The surface in question on Protein STRICTOSIDINE SYNTHASE-LIKE 2 (SSL2), from Arabidopsis thaliana, consists mostly of loops, with a few residues from strands. It mixes aromatic rings and prolines with polar and charged side chains, and the binder that is to cover it is a nanobody of 122 residues. All structures and effects on binding described here come from a structure prediction model, with none measured at the bench.

Target sequence: EGPKHGGESMLTVQIPDFRLIPTTGALGPESFVFDFFGDGPYTGLSDGRIVKWLANESRWIDFAVTTSAREGCEGPHEHQRTEHVCGRPLGLAFDKSTGDLYIADAYMGLLKVGPTGGVATQVLPRELNEALRFTNSLDINPRTGVVYFTDSSSVYQRRNYIGAMMSGDKTGRLMKYDNTKQVTTLLSNLAFVNGVALSQNGDYLLVVETAMCRILRYWLNETSVKSQSHDNYEIFAEGLPGFPDNIKRSPRGGFWVGLNTKHSKLTKFAMSNAWLGRAALGLPVDWMKVHSVWARYNGNGMAVRLSEDSGVILEVFEGKNENKWISISEVEEKDGTLWVGSVNTPFAGMYKI

Starting nanobody: QVQLVETGGGLVQPGGSLRLSCTASGFTFDDYAMNWVRQAPGKGLEWLSAISGNSGSISYADSVKGRFTISRDNAKNTLYLQMNSLQPDDTAVYFCAKDSYYDFWSGYLDYWGQGTQVTVSS

Modelled complex:
């Protein structure tokens, strides 16, 4: 049962008390994690830095970088053009047993850095890590240390994500990495796989397929060989009102899902006609730049909180008027506060509920 | 100016092997990832394999994994595809293609060879 409703009768979150928190020298605080001491949040930025919020000092400090070569990475420029050199950390999760921060960097693969920060290092053997073309998101089972992560496309890198959206590409994968140092593919043939979130008791994963505007539930407690081929997952939510990005468990139950932009009739037509999208990609047009200009003037980001039982929408988050979000990638809820992220804003949102 | 020339195609019986070569000129070969792509009669293009500039990353389409092996010799500006256990479904024109970047993760293949015909028939 998906979030299908007879209209916009969803509960709307009323958040009058909020603060926009600038990021220094970079864009796109698109995901957030707190360490196991409750400190943070930590977020990855468009220049390859990971920064940590010091709440008592109301400022960000540099915590880590995903590459050691930093010349030309920081400061004002088109960061998308340098992400493949500087790194672009998208997903973050702490390993409870070591305090290490694991990082899904779109270009540098699956990385980690110790609890004191610094230059992140590869987790996987070199050839396996270099095969990751668009590492997007991860989550870690705090009891077992198993890392679940997504590779959005084996064809399109993040800097060409419009191709993954428009081409009908289904090369996305959900994988795990465990203490045997082995990478196991859990699901393949996914359409722009994005966020992943582990259930509270560790018995399933929710996995976002951005290009299909849906969320799958993948069961981890497999008891049958027959389930491995096509029964191990189900549709958790479909027909979402926008293109889903990251997914995070809410302490109030359910899951927050960032929706980068609401659907339009044009986007639905394009999704139904991948052949036309592939033809358009063949033209000598910078579709990434076209989309970025369009989004600047027409951006319409939102987030929804889904019921963990039924996948129906329980809450809707949208900014108002001059505080409207061009795009929302994630909502991280902690201690009565919503931390709101975007791939392209020079600030994070902090909203008290 | 960029030129890619494929050789080594031909007629082979099912179960047989062929080795394709692609000689590159007009660019610094080891700065770029290289790809193999094929087109069967009446079908669209099918990407087969890619290799990074330093051979540090290699990827295969599921249809050829375990049977085909991509390699490169940067000293000779040459890309290779070793094809084993060939079947009639492998009949196609095989193209060598330059990636626009060092890694094969770029959004497009910017230069192509003319292709070499591989025919698998009993």
């Amino acid at each position: 049962e998906g979030p299908k409703h007879g209209g916009e009768s969803m509960l709307t979150v009323q958040i009058p008390d909020f603060r926009l928190i600038p990021t220094t020298g970079a864009l796109g605080p698109e995901s957030f994690v707190f360490d196991f001491f409750g400190d943070g949040p930590y977020t990855g930025l468009s220049d390859g830095r990971i920064v940590k919020w010091l709440a008592n000092e109301s400022r960000w400090i540099d915590f880590a970088v995903t590459t050691s070569a930093r010349e030309g990475c920081e400061g004002p420029h088109e960061h998308q053009r340098t992400e493949h050199v500087c790194g672009r950390p998208l997903g973050l999760a702490f390993d409870k047993s070591t305090g290490d921060l694991y990082i899904a960097d779109a270009y540098m693969g699956l990385l980690k850095v110790g609890p004191t920060g610094g230059v992140a290092t590869q987790v996987l053997p070199r050839e396996l890590n270099e095969a990751l073309r668009f590492t997007n998101s991860l989550d870690i089972n705090p009891r077992t240390g198993v890392v679940y992560f997504t590779d959005s496309s084996s064809v399109y890198q993040r800097r060409n994500y419009i191709g993954a959206m428009m081409s009908g590409d289904k090369t996305g994968r959900l994988m795990k990495y465990d203490n045997t140092k082995q990478v196991t593919t859990l699901l393949s043939n996914l359409a722009f796989v994005n966020g992943v979130a582990l259930s509270q008791n560790g018995d399933y994963l929710l996995v976002v397929e951005t290009a299909m505007c849906r969320i799958l539930r993948y069961w981890l407690n497999e008891t049958s060989v027959k389930s491995q081929s096509h029964d191990n997952y189900e549709i958790f939510a479909e027909g979402l009102p926008g293109f889903p990005d990251n997914i995070k468990r809410s302490p109030r139950g359910g899951f927050w899902v960032g929706l980068n932009t609401k659907h339009s009739k044009l986007t639905k037509f394009a999704m139904s006609n991948a052949w036309l999208g592939r033809a358009a990609l063949g033209l000598p047009v910078d579709w990434m730049k076209v989309h970025s200009v369009w989004a600047r003037y027409n951006g319409n980001g939102m987030a929804v909180r889904l019921s963990e039982d039924s996948g129906v929408i329980l809450e809707v988050f949208e900014g108002k008027n001059e505080n409207k979000w061009i795009s929302i990638s994630e909502v991280e809820e902690k201690d009565g506060t919503l931390w709101v992220g975007s791939v392209n804003t020079p600030f994070a949102g902090m909203y008290k509920i | 100016q960029v030129q890619l020339v494929e050789t080594g195609g031909g007629l082979v019986q099912p179960g047989g092997s062929l080795r394709l070569s692609c000689t590159a000129s007009g660019f610094t070969f080891d700065d770029y990832a290289m790809n193999w792509v094929r087109q069967a009669p009446g079908k669209g293009l099918e990407w087969l394999s890619a290799i990074s500039g330093n051979s540090g990353s290699i990827s295969y389409a599921d249809s050829v994994k375990g049977r085909f092996t991509i390699s490169r010799d940067n000293a000779k500006n040459t890309l290779y595809l070793q094809m084993n256990s060939l079947q009639p479904d492998d009949t196609a024109v095989y193209f060598c293609a330059k990636d626009s970047y060092y890694d094969f993760w770029s959004g497009y293949l910017d230069y192509w060879g003319q292709g070499t015909q591989v025919t698998v028939s009993s």

Residues are numbered sequentially along each chain, without an antibody numbering scheme. Each round mutates the parent sequence, meaning the best design so far, and is compared with it.

## Round 1: A50G

The starting nanobody cannot be placed reliably on the target, so its CDR2 residue Ala50 has no known partner. What does A50G do? The design ranks just as low and is set aside. Removing a methyl group leaves the placement uncertain.

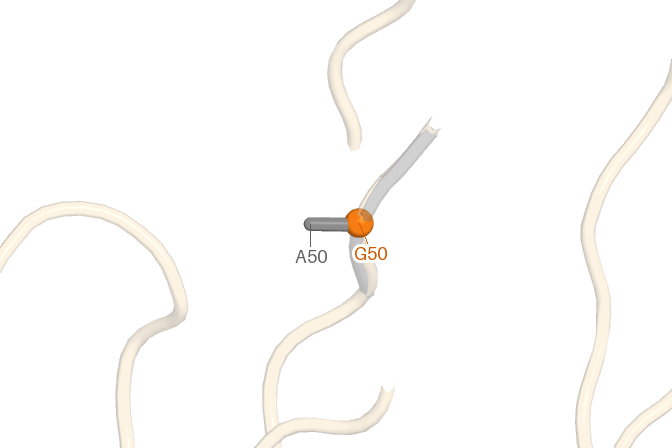
A50G with the old binder laid onto the new pose, the old side chain gray and the new orange; target residues, blue in close-ups, are too distant to draw. Here and below, any dashes link polar atoms that lie close in one sampled model; the text follows the consensus of the predictions, so the two can differ.

## Round 2: A50G and S106T

What if A50G comes with S106T in CDR3, where the serine also has no assignable contacts? The ranking stays equally poor, and the parent sequence stands.

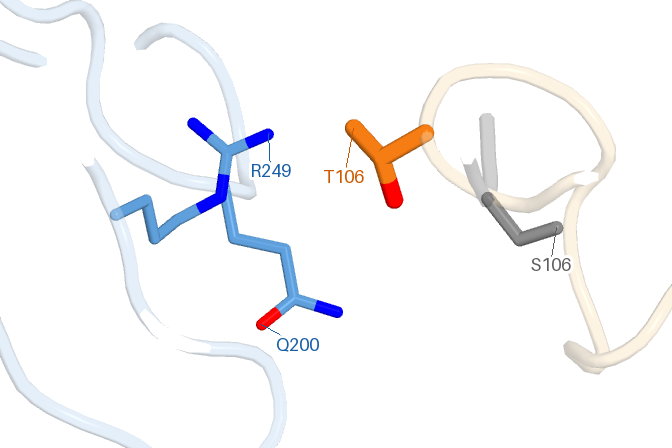
S106T, with the old binder overlaid on the new pose, near target Gln200 and Arg249.

## Round 3: A50G and S106E

Does a negative charge, S106E, make a difference alongside A50G? The calculation favors this pair no more than the parent sequence. The nanobody still has no settled position, and neither mutation is kept.

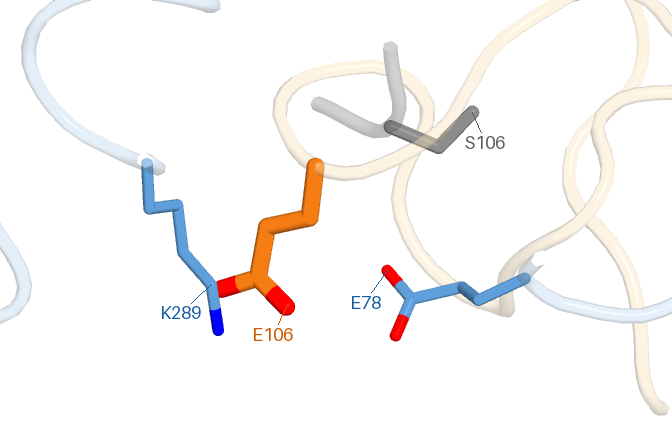
S106E in the same kind of overlay, with target Glu78 and Lys289.

## Round 4: W105D

Binder Trp105, in CDR3, has no established partner either. What happens when W105D trades its large ring for a small acid? The rank remains as low as before, and the tryptophan stays. Comparing two unplaced designs says little about either side chain.

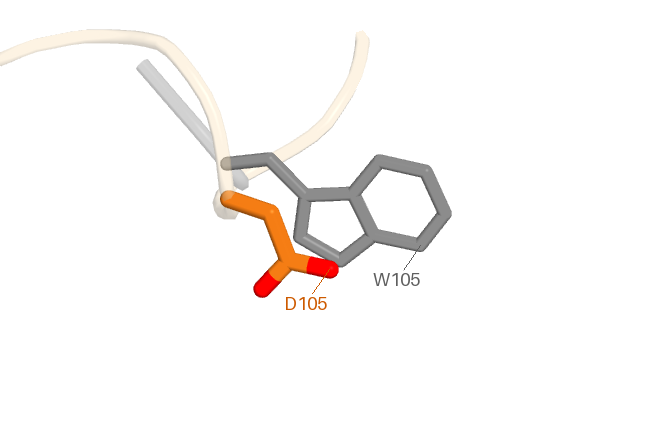
W105D in overlay, with no target residue close enough to draw.

## Round 5: A50G and L109M

How does A50G fare with L109M, which swaps a branched CDR3 leucine of unknown contacts for a flexible methionine? It ranks equally poorly, yet this design becomes the parent sequence. Gly50 and Met109 are carried forward without evidence of a real gain.

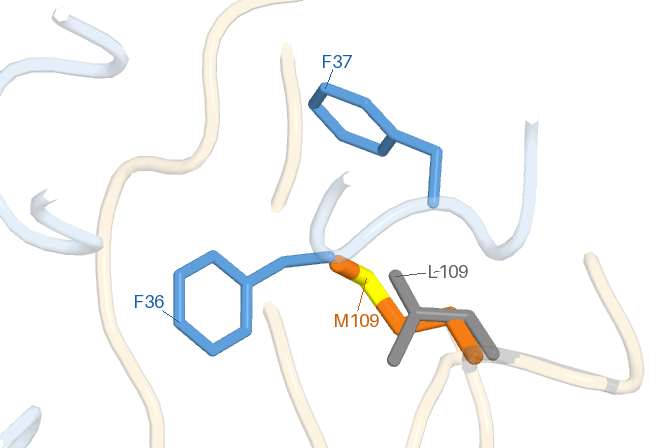
L109M in overlay, beside target Phe36 and Phe37.

## Round 6: S59D and M109L

Neither Ser59 in CDR2 nor Met109 has dependable contacts. What comes of adding an acid with S59D while M109L restores leucine? Computed binding is no better, the placement remains doubtful, and both mutations are dropped.

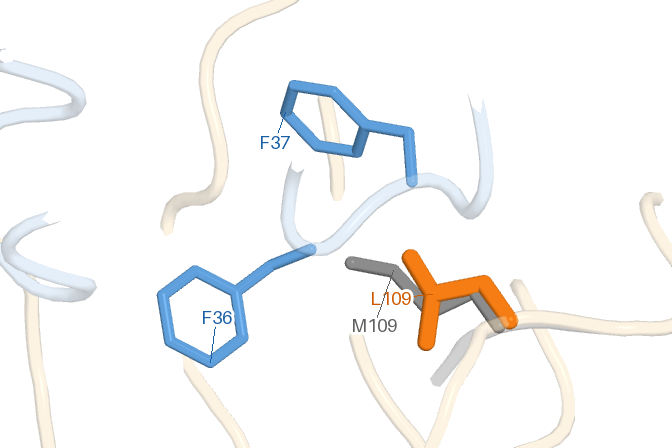
M109L in overlay, beside target Phe36 and Phe37.

## Round 7: D99G and M109L

What about removing an acid, pairing M109L with D99G at a CDR3 position whose partners are also unknown? This too ranks level with the poorly placed parent sequence, which is retained.

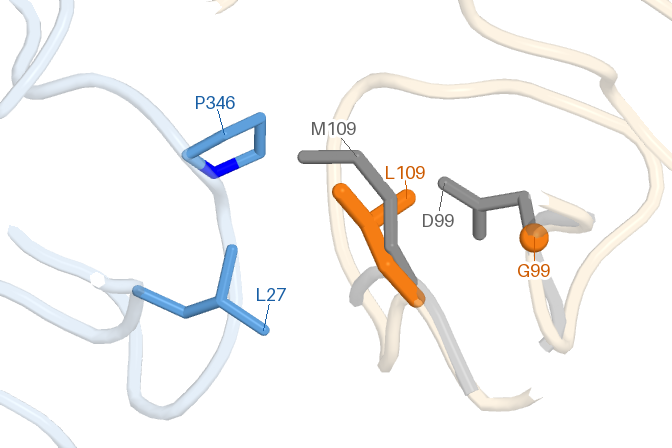
M109L and D99G in overlay, with target Leu27 and Pro346.

## Round 8: N35S and M109L

Binder Asn35, in CDR1, has no reliable contacts. Does shortening it with N35S, again with M109L, change anything? The calculation rates the design just as poorly. No trustworthy interface emerges, and the pair is discarded.

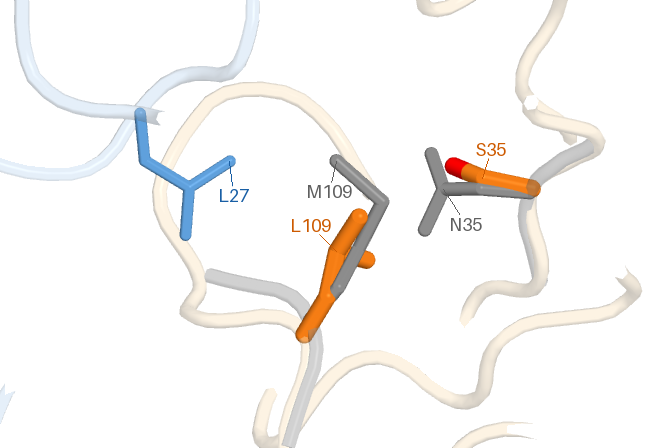
M109L and N35S in overlay, with target Leu27.

## Round 9: L45R and G50E

Framework Leu45 and CDR2 Gly50 both lack defined partners. What follows when L45R and G50E give them charges? Predicted affinity increases greatly, and this becomes the parent sequence.

The nanobody now has a definite position. Its Arg45 lies against target Phe37 and forms a salt bridge with target Asp39, while its Glu50 pairs with target Lys96. Complementary charges probably fix the orientation, with arginine's long stem also covering the aromatic ring. Because the mutations arrive together, neither earns the credit alone.

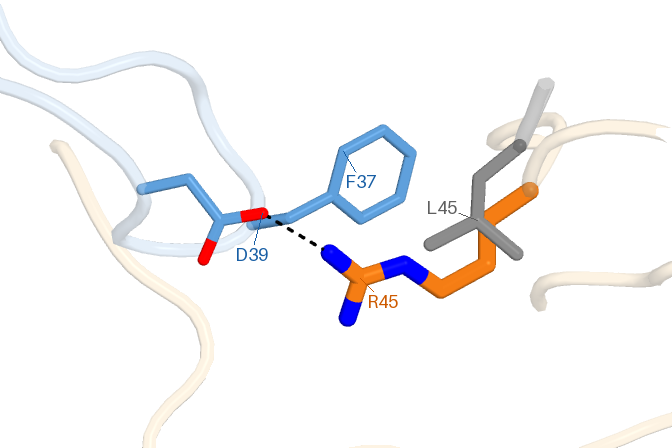
L45R with target Phe37 and Asp39.

## Round 10: G44E and F104S

Framework Gly44 makes no lasting target contact, and CDR3 Phe104 only grazes target Arg143 and Gln200. How do G44E and F104S fare? The design ranks lower and is not kept.

Glu44 finds no partner, while Ser104 rests against target Gln200, which binder Trp105 stops touching. Binder Tyr101, Ser106 and Tyr108 gain contacts with target Ser250, Pro142 and Phe36, respectively. These shifts do not explain the decline, and neither mutation can be singled out.

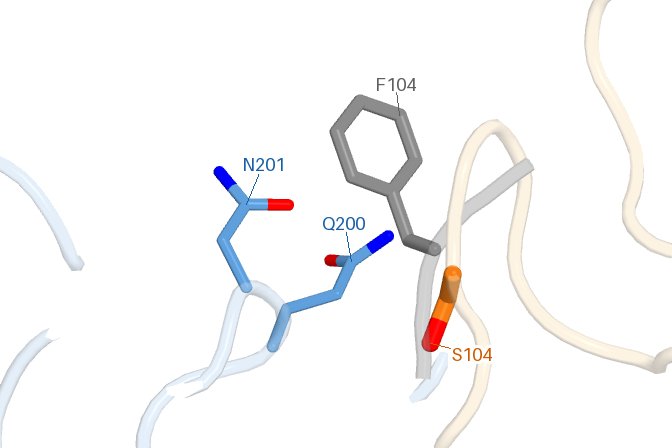
F104S with target Gln200 and Asn201.

## Round 11: F104S and S106W

Binder Ser106 merely brushes target Phe36, as Phe104 does Arg143 and Gln200. What if F104S is paired with S106W? Computed binding goes up sharply, and both mutations enter the parent sequence.

Trp106 settles against target Pro142, Leu198, Gln200 and Arg249 and hydrogen-bonds to the backbone of Ser199 and Gln200. Ser104 also hydrogen-bonds to Gln200. Binder Asn35 loses its hydrogen bond to target Lys96, and Trp105 its contact with Gln200. The broad indole plausibly fills space that serine cannot, although the smaller residue at 104 may help it fit.

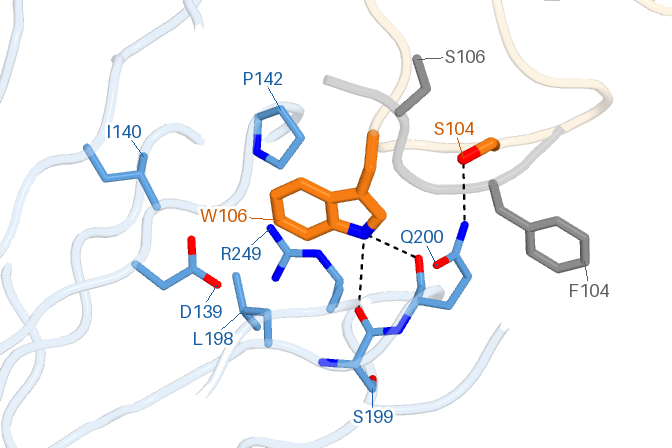
S106W and F104S with target Asp139, Ile140, Pro142, Leu198, Ser199, Gln200 and Arg249.

## Round 12: W105Y

Binder Trp105 now lies across target Asn141, Pro142, Arg143, Asn201 and Gly202. What does a smaller ring, W105Y, do there? Predicted affinity is about unchanged, and the parent sequence keeps tryptophan.

Tyr105 covers the same residues and hydrogen-bonds to Asn141. Binder Asp103 and Ser104 gain hydrogen bonds to target Gln200 and Arg143, respectively, while binder Trp47 and Tyr108 leave target Phe37. Either aromatic ring seems adequate for this patch.

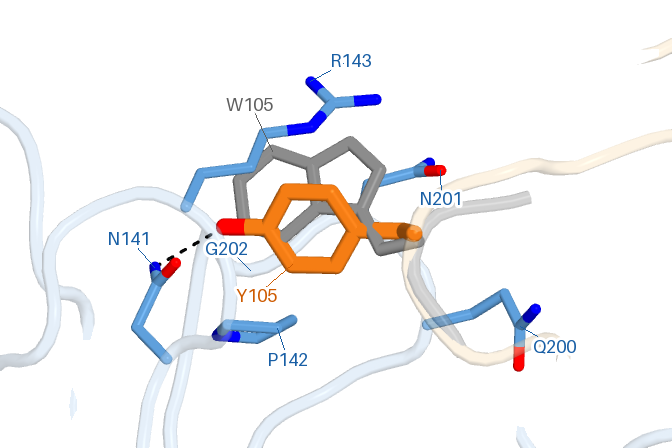
W105Y with target Asn141, Pro142, Arg143, Gln200, Asn201 and Gly202.

## Round 13: S104T

Binder Ser104 hydrogen-bonds to target Gln200. Does the extra methyl group of S104T matter? The mutation is disfavored by the calculation, so serine stays.

Thr104 touches Gln200 and bonds to its backbone. Binder Asn35 and Asp99 engage target Lys96, and Glu50 meets target Arg143, but binder Tyr108 loses its packing against target Phe37 and Asp335. The branched side chain may shift CDR3 at a cost that outweighs those gains.

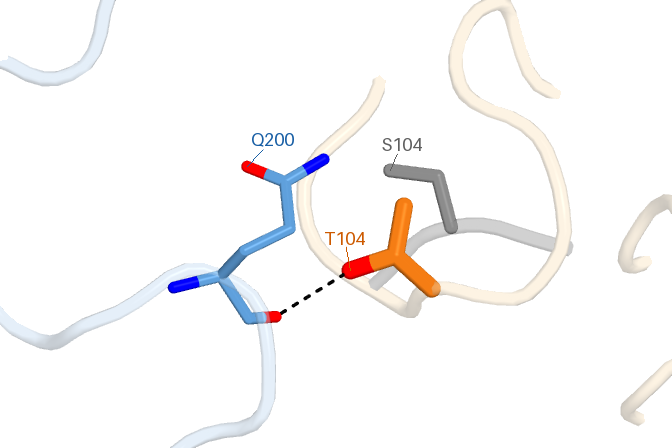
S104T with target Gln200.

## Round 14: S57W and W105Q

Ser57 in CDR2 hydrogen-bonds to target Arg143, and binder Trp105 spans the patch around target Pro142 and Asn201. What results from S57W with W105Q? This design is expected to be a weaker binder and is dropped.

Trp57 leans on Arg143 without the hydrogen bond. Gln105 gives up the whole patch to touch and bond with target Gln200. Binder Asn35 and Ser104 gain contacts, but Trp106 loses target Leu198 and its bond to the Gln200 backbone. Losing the ring at 105 is a plausible cause, though S57W may contribute.

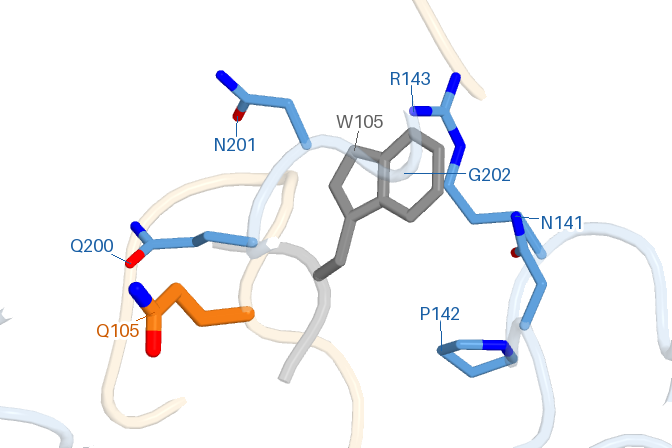
W105Q with target Asn141, Pro142, Arg143, Gln200, Asn201 and Gly202.

## Round 15: T7S and N54S

Framework Thr7 and CDR2 Asn54 have no persistent contact with the target. Where do T7S and N54S leave the design? It ranks about the same, and neither is adopted. Binder Trp105 gains a hydrogen bond to the backbone of target Gln200, but both serines remain uninvolved, which probably accounts for the flat result.

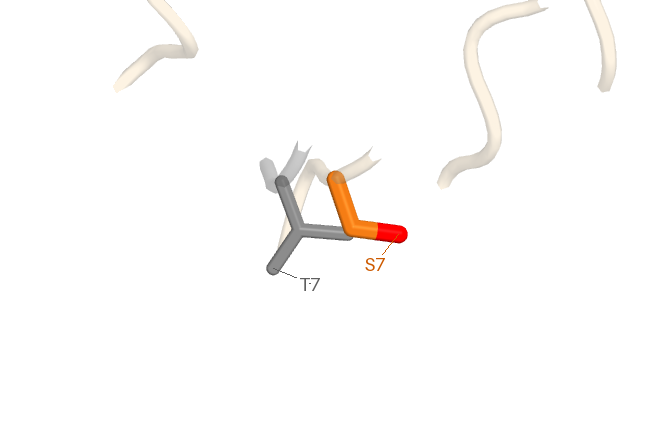
T7S, with no target residue close enough to draw.

## Round 16: D99E and Y102S

In the parent sequence, neither Asp99 nor Tyr102 of CDR3 holds a steady target contact. What do D99E and Y102S bring? Predicted affinity increases, and both are carried forward.

Glu99 forms a salt bridge with target Lys96, and binder Asn35 regains its hydrogen bond to that lysine. Ser102 has no partner. Glutamate's extra methylene may let the charge reach Lys96 without disturbing the rest of CDR3, but an indirect effect of Y102S cannot be excluded.

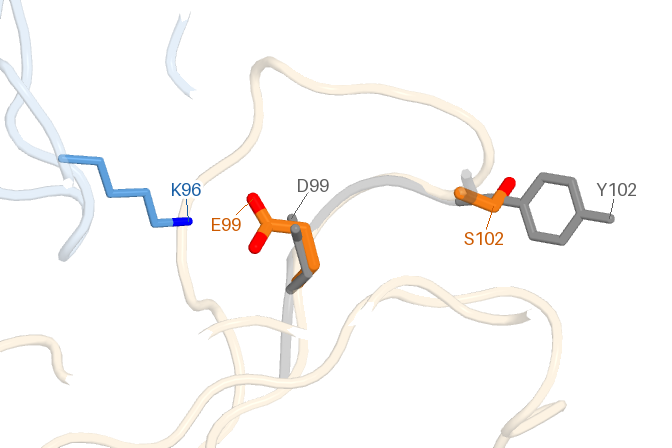
D99E and Y102S with target Lys96.

## Round 17: Y108A

Tyr108 in CDR3 sits against target Phe36, Phe37, Gly38, Lys334 and Asp335, and hydrogen-bonds to Asp335. What is the effect of Y108A? Computed binding goes down steeply, and tyrosine is retained.

Ala108 only skims target Asp35 through Gly38 and Lys334. Binder Tyr101 gains a hydrogen bond to the Asp335 backbone, which apparently cannot replace a ring bridging two segments of the target.

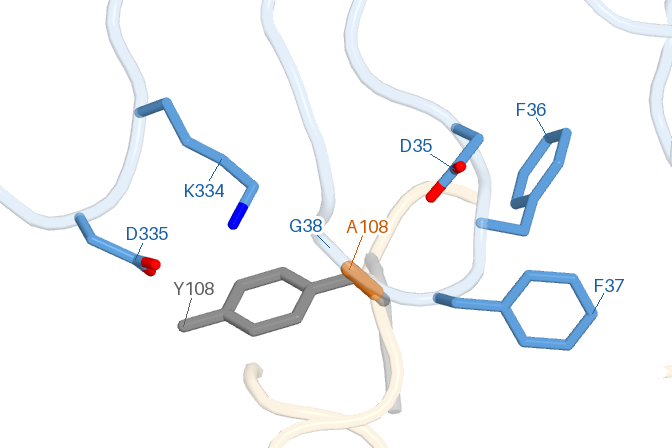
Y108A with target Asp35, Phe36, Phe37, Gly38, Lys334 and Asp335.

## What the predictions favor

The best design is that of round 16, expected to be a far stronger binder than the start. It carries L45R, A50E, D99E, Y102S, F104S, S106W and L109M.

Final sequence: QVQLVETGGGLVQPGGSLRLSCTASGFTFDDYAMNWVRQAPGKGREWLSEISGNSGSISYADSVKGRFTISRDNAKNTLYLQMNSLQPDDTAVYFCAKESYSDSWWGYMDYWGQGTQVTVSS

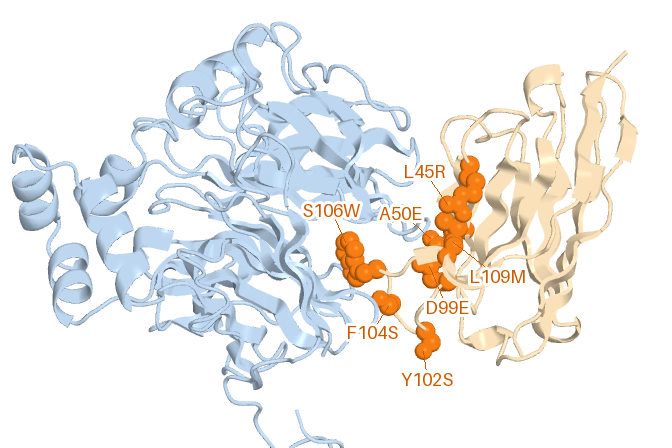
The whole final complex, with the target pale blue, the binder pale orange and side chains that differ from the start as orange spheres.

The predictions favor matched charges: an arginine at binder position 45 for target Asp39, and glutamates at 50 and 99 for target Lys96. Small polar binder residues add hydrogen bonds, Asn35 to Lys96 and Ser57 to target Arg143. Target Phe37 draws nonpolar cover from binder Val37, Met109, Trp112 and the stem of Arg45, with Met109 also pairing backbone to backbone with target Phe36.

They also favor large aromatic side chains in CDR3: tryptophan or tyrosine at 105 over target Pro142 and Asn201, tryptophan at 106 against target Leu198 and Arg249, and tyrosine at 108 between the target's phenylalanine loop and Asp335. At position 104, serine is preferred to threonine.

The clearest thing to avoid, by these calculations, is stripping the ring from position 108. The pairs S57W with W105Q and G44E with F104S are also disfavored, while conservative mutations at the noncontacting positions 7 and 54 offer no predicted gain.